# Shaping a minibinder against a PemK/MazF family toxin

The target is a PemK/MazF family toxin from a type II toxin-antitoxin system of Pediococcus pentosaceus.

Target sequence: MAEIKRGDIYYVRLKKTGNHIQEGVRPCLVIQNDKGNEHSPNTIVAPITTAIKNKLATHVRIPYGRAIRGTILCEAVVTISKNSILKNRKSDHLSEETMSKVDEALKISVGL

Starting binder, 90 residues: GLRAMKEAFEDEVEERLGEVRPEHLPAFFVLMEISMDAAQAAETEEELRKVIEFFRKGDEGIASGEVTFEQLVEIHDRYSPEEVVELLLQ

Structure prediction before any mutation:
Amino acid sequence: MAEIKRGDIYYVRLKKTGNHIQEGVRPCLVIQNDKGNEHSPNTIVAPITTAIKNKLATHVRIPYGRAIRGTILCEAVVTISKNSILKNRKSDHLSEETMSKVDEALKISVGL
Amino acid sequence: GLRAMKEAFEDEVEERLGEVRPEHLPAFFVLMEISMDAAQAAETEEELRKVIEFFRKGDEGIASGEVTFEQLVEIHDRYSPEEVVELLLQ
């Protein structure tokens, strides 16, 4: 079974609890460290959206020309079960450059 | 109702994702993103039906080679989800 890695983008079925700004089937960026990804039935993701009204310092745009487009919402991180990942089929993997911007946005989100 | 149709569409897309050949996955993911965003923007059953028709035709076109990754990326880059719904009603 393919191992989920930090920087991967998967489509995820997000719960309808109203606790997230995104629900339903959405693309999500895996942000959990890879030891956690290897050893846990869960992972941590940041949802991706094309519907941005007000830009925040915690938002990272995905470069044009990729299969997935939009803005990564590093303030809206959520833990999910790996079973919520649609068919375990990876849609994209972000560059180290883009992930460096995600790292900074995550630090801002959690007050570091 | 509309919500039930959206959920059924999400199930259909998930099923198709499991069946798509690896060489077609890049184009399928772009089609999927366009379609899922448009379905989320759809406010009526008629609008959603048009989105579902678009998805199904795109999926068939990818398999036949009539629809390319580049064509789908152009649509995705040019139109918002709301604009996609509007165009499909025409």

The site spans strands and loops of the target. It mixes positive side chains (Arg13, Lys16, Arg26, Arg69, Arg89) with hydrophobic surfaces (Tyr11, Val25, Ile68, Leu86), and the binder meets it mainly through helices 1 and 2. None of these binders has been made or tested, so all structures and binding effects are computed. Edited residues always belong to the binder.

## 1. Position 17

Tyrosine in place of Leu17 greatly weakens predicted affinity. In helix 1, the leucine lies against target Leu86, Lys87 and Arg89, and its backbone hydrogen-bonds to that arginine. With tyrosine, the binder cannot be placed reliably. The larger, rigid ring may not fit a space that suits leucine, which stays.

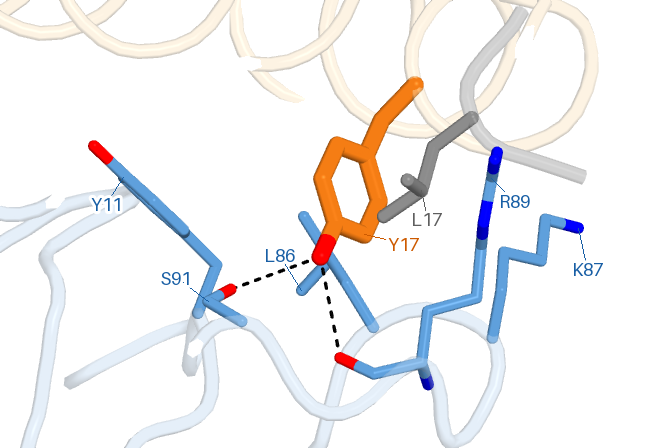
Tyrosine (orange) in place of Leu17 (gray), with target residues including Leu86, Lys87 and Arg89 in blue. The close-ups each come from a single predicted structure, whose polar contacts are dashed; only those that persist from model to model count as bonds in the text.

## 2. Position 37

When tyrosine is introduced in place of Asp37, predicted binding declines. The aspartate, in helix 2, forms a salt bridge with target Arg26 and a hydrogen bond with target Thr50. Tyrosine instead rests on that threonine and bonds to the backbone of target Ile48, while binder His76 loses its backbone hydrogen bond to target Arg69. The new contacts apparently do not repay the losses.

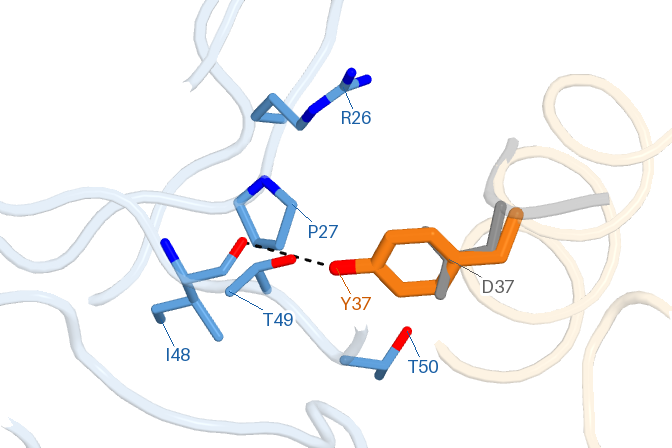
Tyrosine in place of Asp37, near target Arg26, Ile48 and Thr50.

## 3. Position 7

For modelled binding, histidine in place of Glu7 makes little difference. The glutamate in helix 1 pairs with target Lys16, whereas histidine finds no lasting partner. This salt bridge seems to be worth little, as is common where water competes for the charges. The starting binder remains the best design so far.

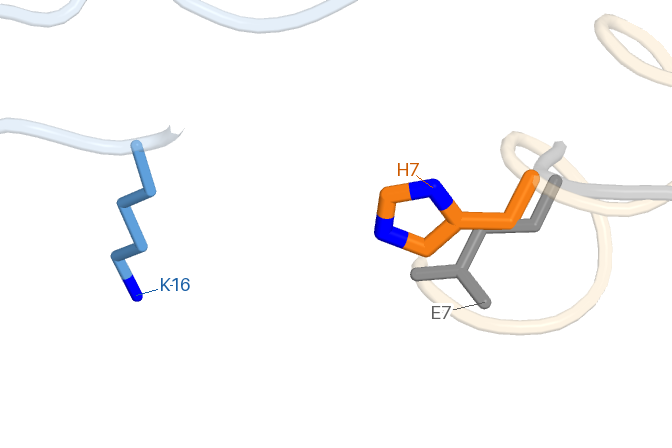
Histidine in place of Glu7, with target Lys16.

## 4. Position 33

Glutamine in place of Glu33 greatly improves predicted affinity. From helix 2, the glutamate touches target Ile68 and hydrogen-bonds to the backbone of target Arg69. Glutamine keeps both contacts, adds packing against that arginine, and bonds through its own backbone to target Tyr11. A likely reason is that a neutral amide costs less to bury than a carboxylate, yet can still hydrogen-bond. This edit is carried forward.

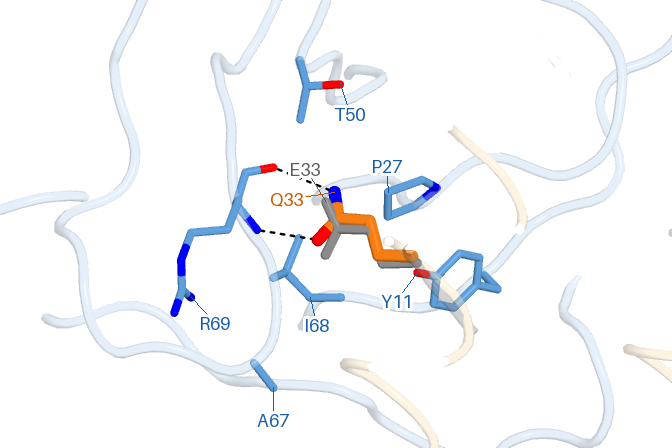
Glutamine in place of Glu33, among target Tyr11, Ile68 and Arg69.

## 5. Positions 17, 25 and 30

When the best design so far takes isoleucine in place of Leu17, glutamate in place of Leu25 and alanine in place of Val30, computed binding declines. Isoleucine preserves the contacts at position 17, and Glu25 trades packing on target Arg89 for a salt bridge. Ala30 scarcely reaches target Ala67, where valine rested, and binder Phe29 loses contact with target Arg89 and Lys90. Lost packing may outweigh the new charge pair, although no single edit can be blamed.

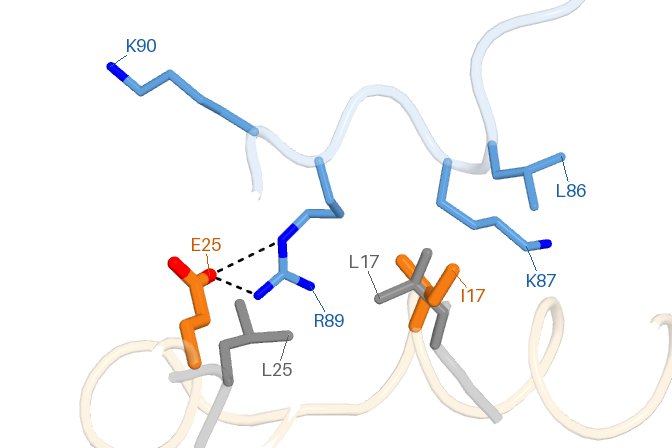
Isoleucine in place of Leu17 and glutamate in place of Leu25, beside target Leu86, Lys87, Arg89 and Lys90.

## 6. Positions 10, 17 and 20

For predicted binding, glutamine in place of Glu10, glutamate in place of Leu17 and alanine in place of Val20 are together very harmful. Before the edits, Glu10 pairs with target Arg13 and touches target Val25, while the loop backbone at Val20 bonds to target Arg89. No dependable complex emerges afterward. Removing a salt bridge while putting a charge at the leucine's packing position is a plausible cause.

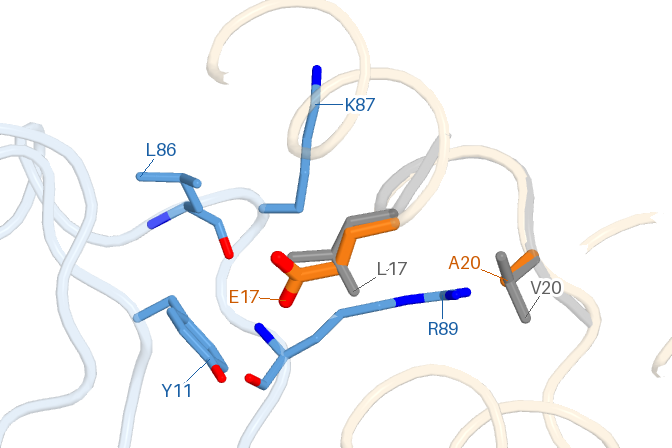
Glutamate in place of Leu17 and alanine in place of Val20, overlaid on the earlier pose near target Leu86, Lys87 and Arg89.

## 7. Positions 3, 29 and 30

Glutamine in place of Arg3, threonine in place of Phe29 and methionine in place of Val30 sharply weaken expected affinity. Gln3 removes a positive charge near target Lys16, and Met30 contacts target Arg69 instead of Ala67. The ring of Phe29 spans target Tyr11, Arg89, Lys90 and Ser91, but threonine meets only target Ile68. Binder Leu17 also loses target Lys87. Giving up the broad aromatic contact is the likeliest cost, though it is not tested alone.

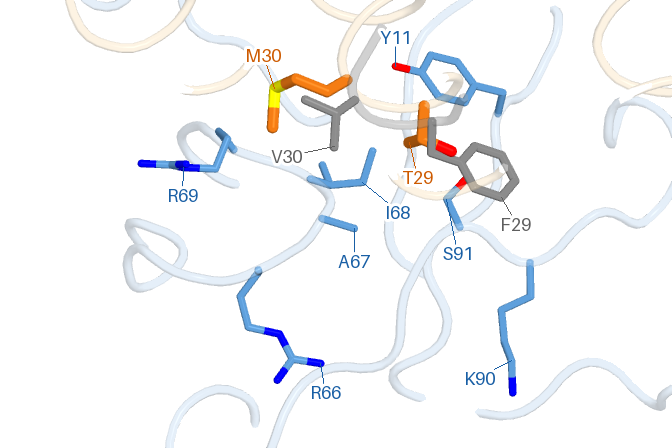
Threonine in place of Phe29 and methionine in place of Val30, with target Tyr11, Ala67, Ile68 and Arg69.

## 8. Positions 14, 18 and 40

With tyrosine in place of Glu14, asparagine in place of Gly18 and glutamate in place of Gln40, modelled binding falls steeply. Glu14 ordinarily pairs with target Arg13 and leans on target Leu86, Gly18 grazes target Lys87 and Arg89, and Gln40 hydrogen-bonds to target Arg26. The edited binder's placement is uncertain, so a lost salt bridge and crowding at position 18 remain only possibilities.

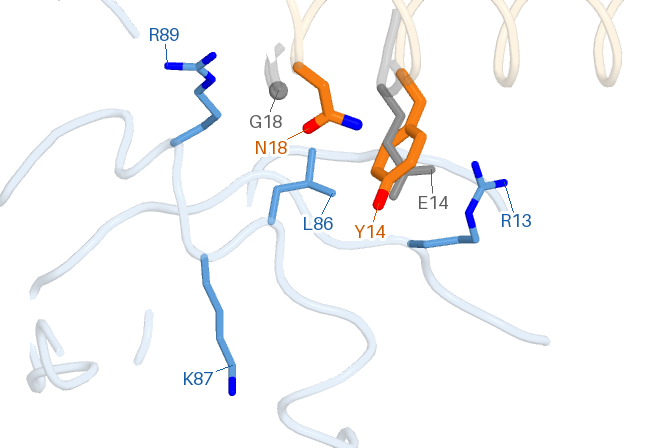
Tyrosine in place of Glu14 and asparagine in place of Gly18, with target Arg13, Leu86, Lys87 and Arg89.

## 9. Positions 3, 14 and 33

For computed binding, glutamine in place of Arg3, arginine in place of Glu14 and methionine in place of Gln33 are strongly detrimental. There is no trustworthy bound arrangement to inspect. Chemically, Arg14 would face target Arg13 with a like charge, and methionine cannot reproduce the amide's hydrogen bond to the target backbone. Either could outweigh any relief of repulsion at position 3.

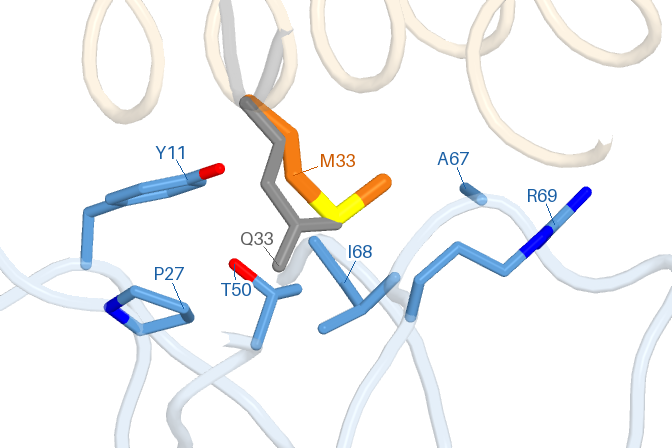
Methionine in place of Gln33, superimposed on the earlier pose with target Tyr11, Ile68 and Arg69.

## 10. Positions 14, 18 and 33

Tyrosine in place of both Glu14 and Gly18, with isoleucine in place of Gln33, greatly lowers predicted affinity. This design has no convincing docked position. Its edits remove the side chains that bond to target Arg13 and the backbone of target Arg69, and add two bulky rings to helix 1. Their effects cannot be separated.

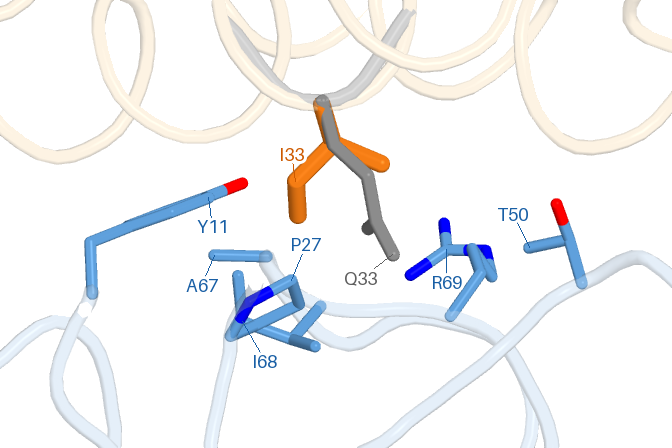
Isoleucine in place of Gln33, laid over the earlier pose beside target Tyr11, Ile68 and Arg69.

## 11. Positions 18, 36 and 40

When the binder takes leucine in place of Gly18, glutamine in place of Met36 and aspartate in place of Gln40, predicted binding drops sharply. Yet each gains an interaction. The Leu18 backbone bonds to target Arg89, Gln36 bonds to the backbone of target Val25 and touches target Arg26, and Asp40 turns a hydrogen bond with Arg26 into a salt bridge.

However, methionine's packing on target Val25 disappears, binder Glu10 leaves target Arg13 and Val25 for Gly24 and Arg26, and binder Leu17 loses target Lys87. New polar contacts seem a poor exchange for the original arrangement.

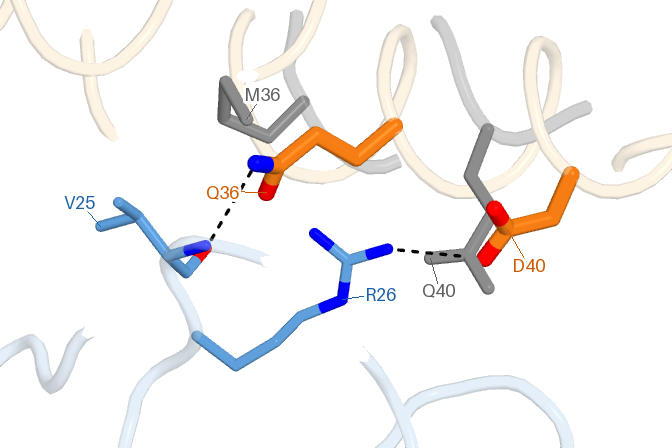
Glutamine in place of Met36 and aspartate in place of Gln40, with target Val25 and Arg26.

## 12. Position 33

For modelled binding, leucine in place of Gln33 is harmful. The backbone bond to target Tyr11 survives, but leucine lies against target Pro27, giving up target Ile68 and Arg69 and the hydrogen bond there. Added contacts at binder Glu14 and Phe29 do not compensate. This suggests that neutrality alone is not enough at position 33, and that the amide's hydrogen bonding matters too.

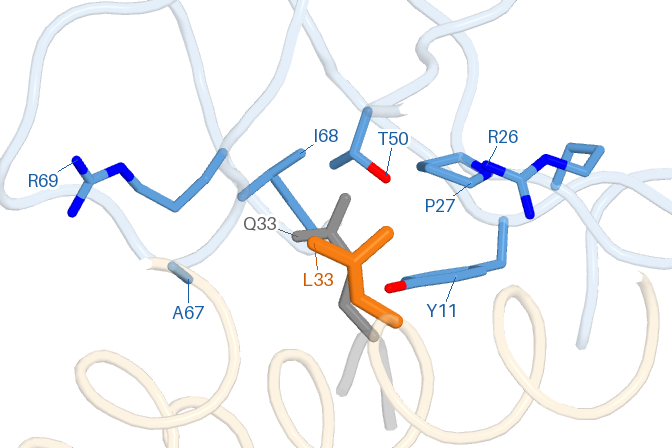
Leucine in place of Gln33, among target Tyr11, Pro27, Ile68 and Arg69.

## 13. Positions 20, 32 and 33

Glutamate in place of Val20, with tyrosine in place of both Met32 and Gln33, severely weakens computed affinity. Beforehand, the Val20 backbone bonds to target Arg89, and Met32 and Gln33 both meet target Tyr11. Two adjacent rings may overcrowd this region, but the new complex is too uncertain to confirm it.

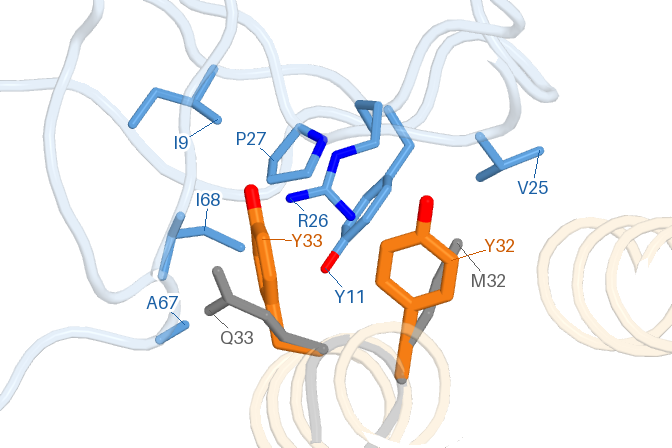
Tyrosine in place of both Met32 and Gln33, overlaid on the earlier pose near target Tyr11, Val25 and Ile68.

## 14. Positions 11, 29 and 32

With glutamate in place of Asp11, leucine in place of Phe29 and phenylalanine in place of Met32, expected binding declines greatly. Glu11 keeps the charge but loses the salt bridge to target Arg13. Leu29 retains target Tyr11 and Ser91 and gains Ala67, but releases Arg89 and Lys90. Phe32 extends from target Tyr11 to Val25, which binder Met36 no longer touches. Despite a new salt bridge from binder Glu15 to target Lys87, these conservative edits together appear to spoil the fit.

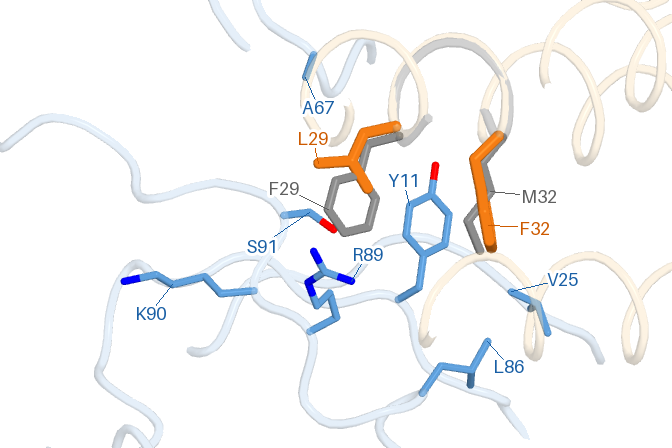
Leucine in place of Phe29 and phenylalanine in place of Met32, with target Tyr11, Val25, Arg89 and Ser91.

## 15. Positions 26, 32 and 73

For predicted binding, arginine in place of Pro26, aspartate in place of Met32 and glycine in place of Val73 are very damaging. Pro26 only brushes target Ala67 and Val73 has no consistent partner, whereas Met32 sits against target Tyr11. No reliable placement results. Burying a charge against that ring could be costly, and glycine may also loosen helix 4.

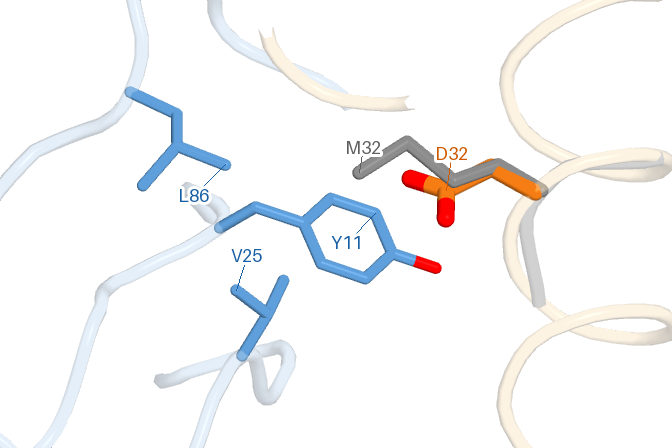
Aspartate in place of Met32, set on the earlier pose with target Tyr11, Val25 and Leu86.

## 16. Positions 4, 36 and 71

Glutamine in place of Ala4, phenylalanine in place of Met36 and glutamate in place of Gln71 improve predicted affinity. Positions 4 and 71 make no persistent target contact before or after. Phe36 keeps methionine's contact with target Val25 and also reaches target Tyr11. Binder Glu10 gains a hydrogen bond to the backbone of that valine, and the backbone of binder Phe29 gains one to that tyrosine. Fuller hydrophobic coverage by Phe36 is a reasonable explanation, though no design isolates it. All three edits are kept.

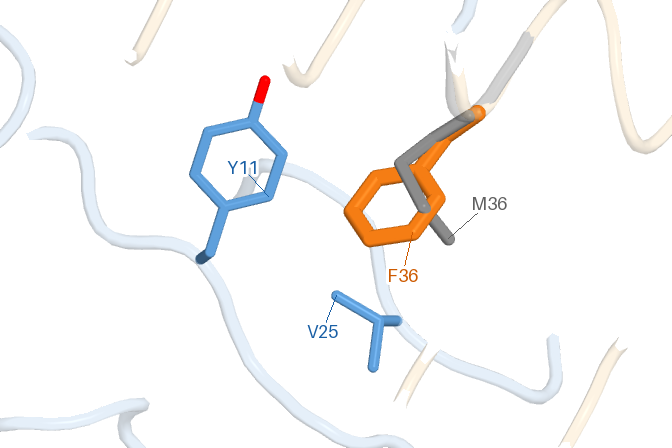
Phenylalanine in place of Met36, beside target Tyr11 and Val25.

## What this target wants from a binder

Design 16 is the best overall and is predicted to bind far better than the start. It carries Gln4, Gln33, Phe36 and Glu71.

Final sequence: GLRQMKEAFEDEVEERLGEVRPEHLPAFFVLMQISFDAAQAAETEEELRKVIEFFRKGDEGIASGEVTFEELVEIHDRYSPEEVVELLLQ

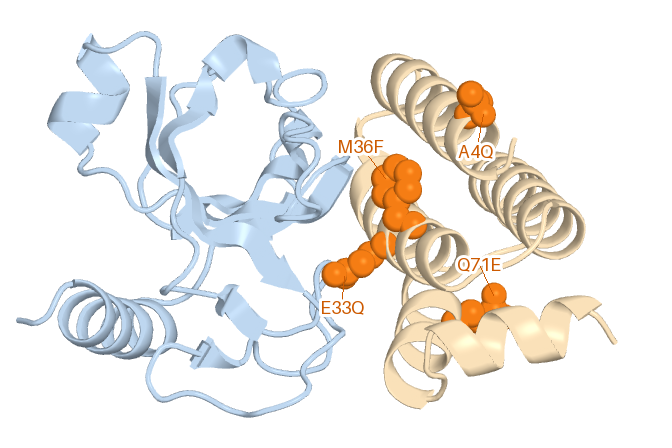
The final complex, with the target pale blue, the binder pale orange and side chains that differ from the start as orange spheres.

On binder helix 1, the predictions favor acidic Glu10, Asp11 and Glu14 around target Arg13, and aliphatic Leu17 against target Leu86, Lys87 and Arg89. The charge at binder position 7 appears dispensable.

On helix 2, they favor hydrophobic Phe29, Met32 and Phe36 around target Tyr11, and aspartate over tyrosine at position 37, beside target Thr50. The clearest preference is for a neutral amide at position 33, where glutamine hydrogen-bonds to the backbone of target Arg69 and outperforms both glutamate and leucine.

The predictions disfavor tyrosine at binder position 17. Less certainly, because those edits come in groups, they also argue against shrinking Phe29, putting polar side chains at positions 32 and 36, removing the acids around target Arg13, and trading established packing for extra salt bridges.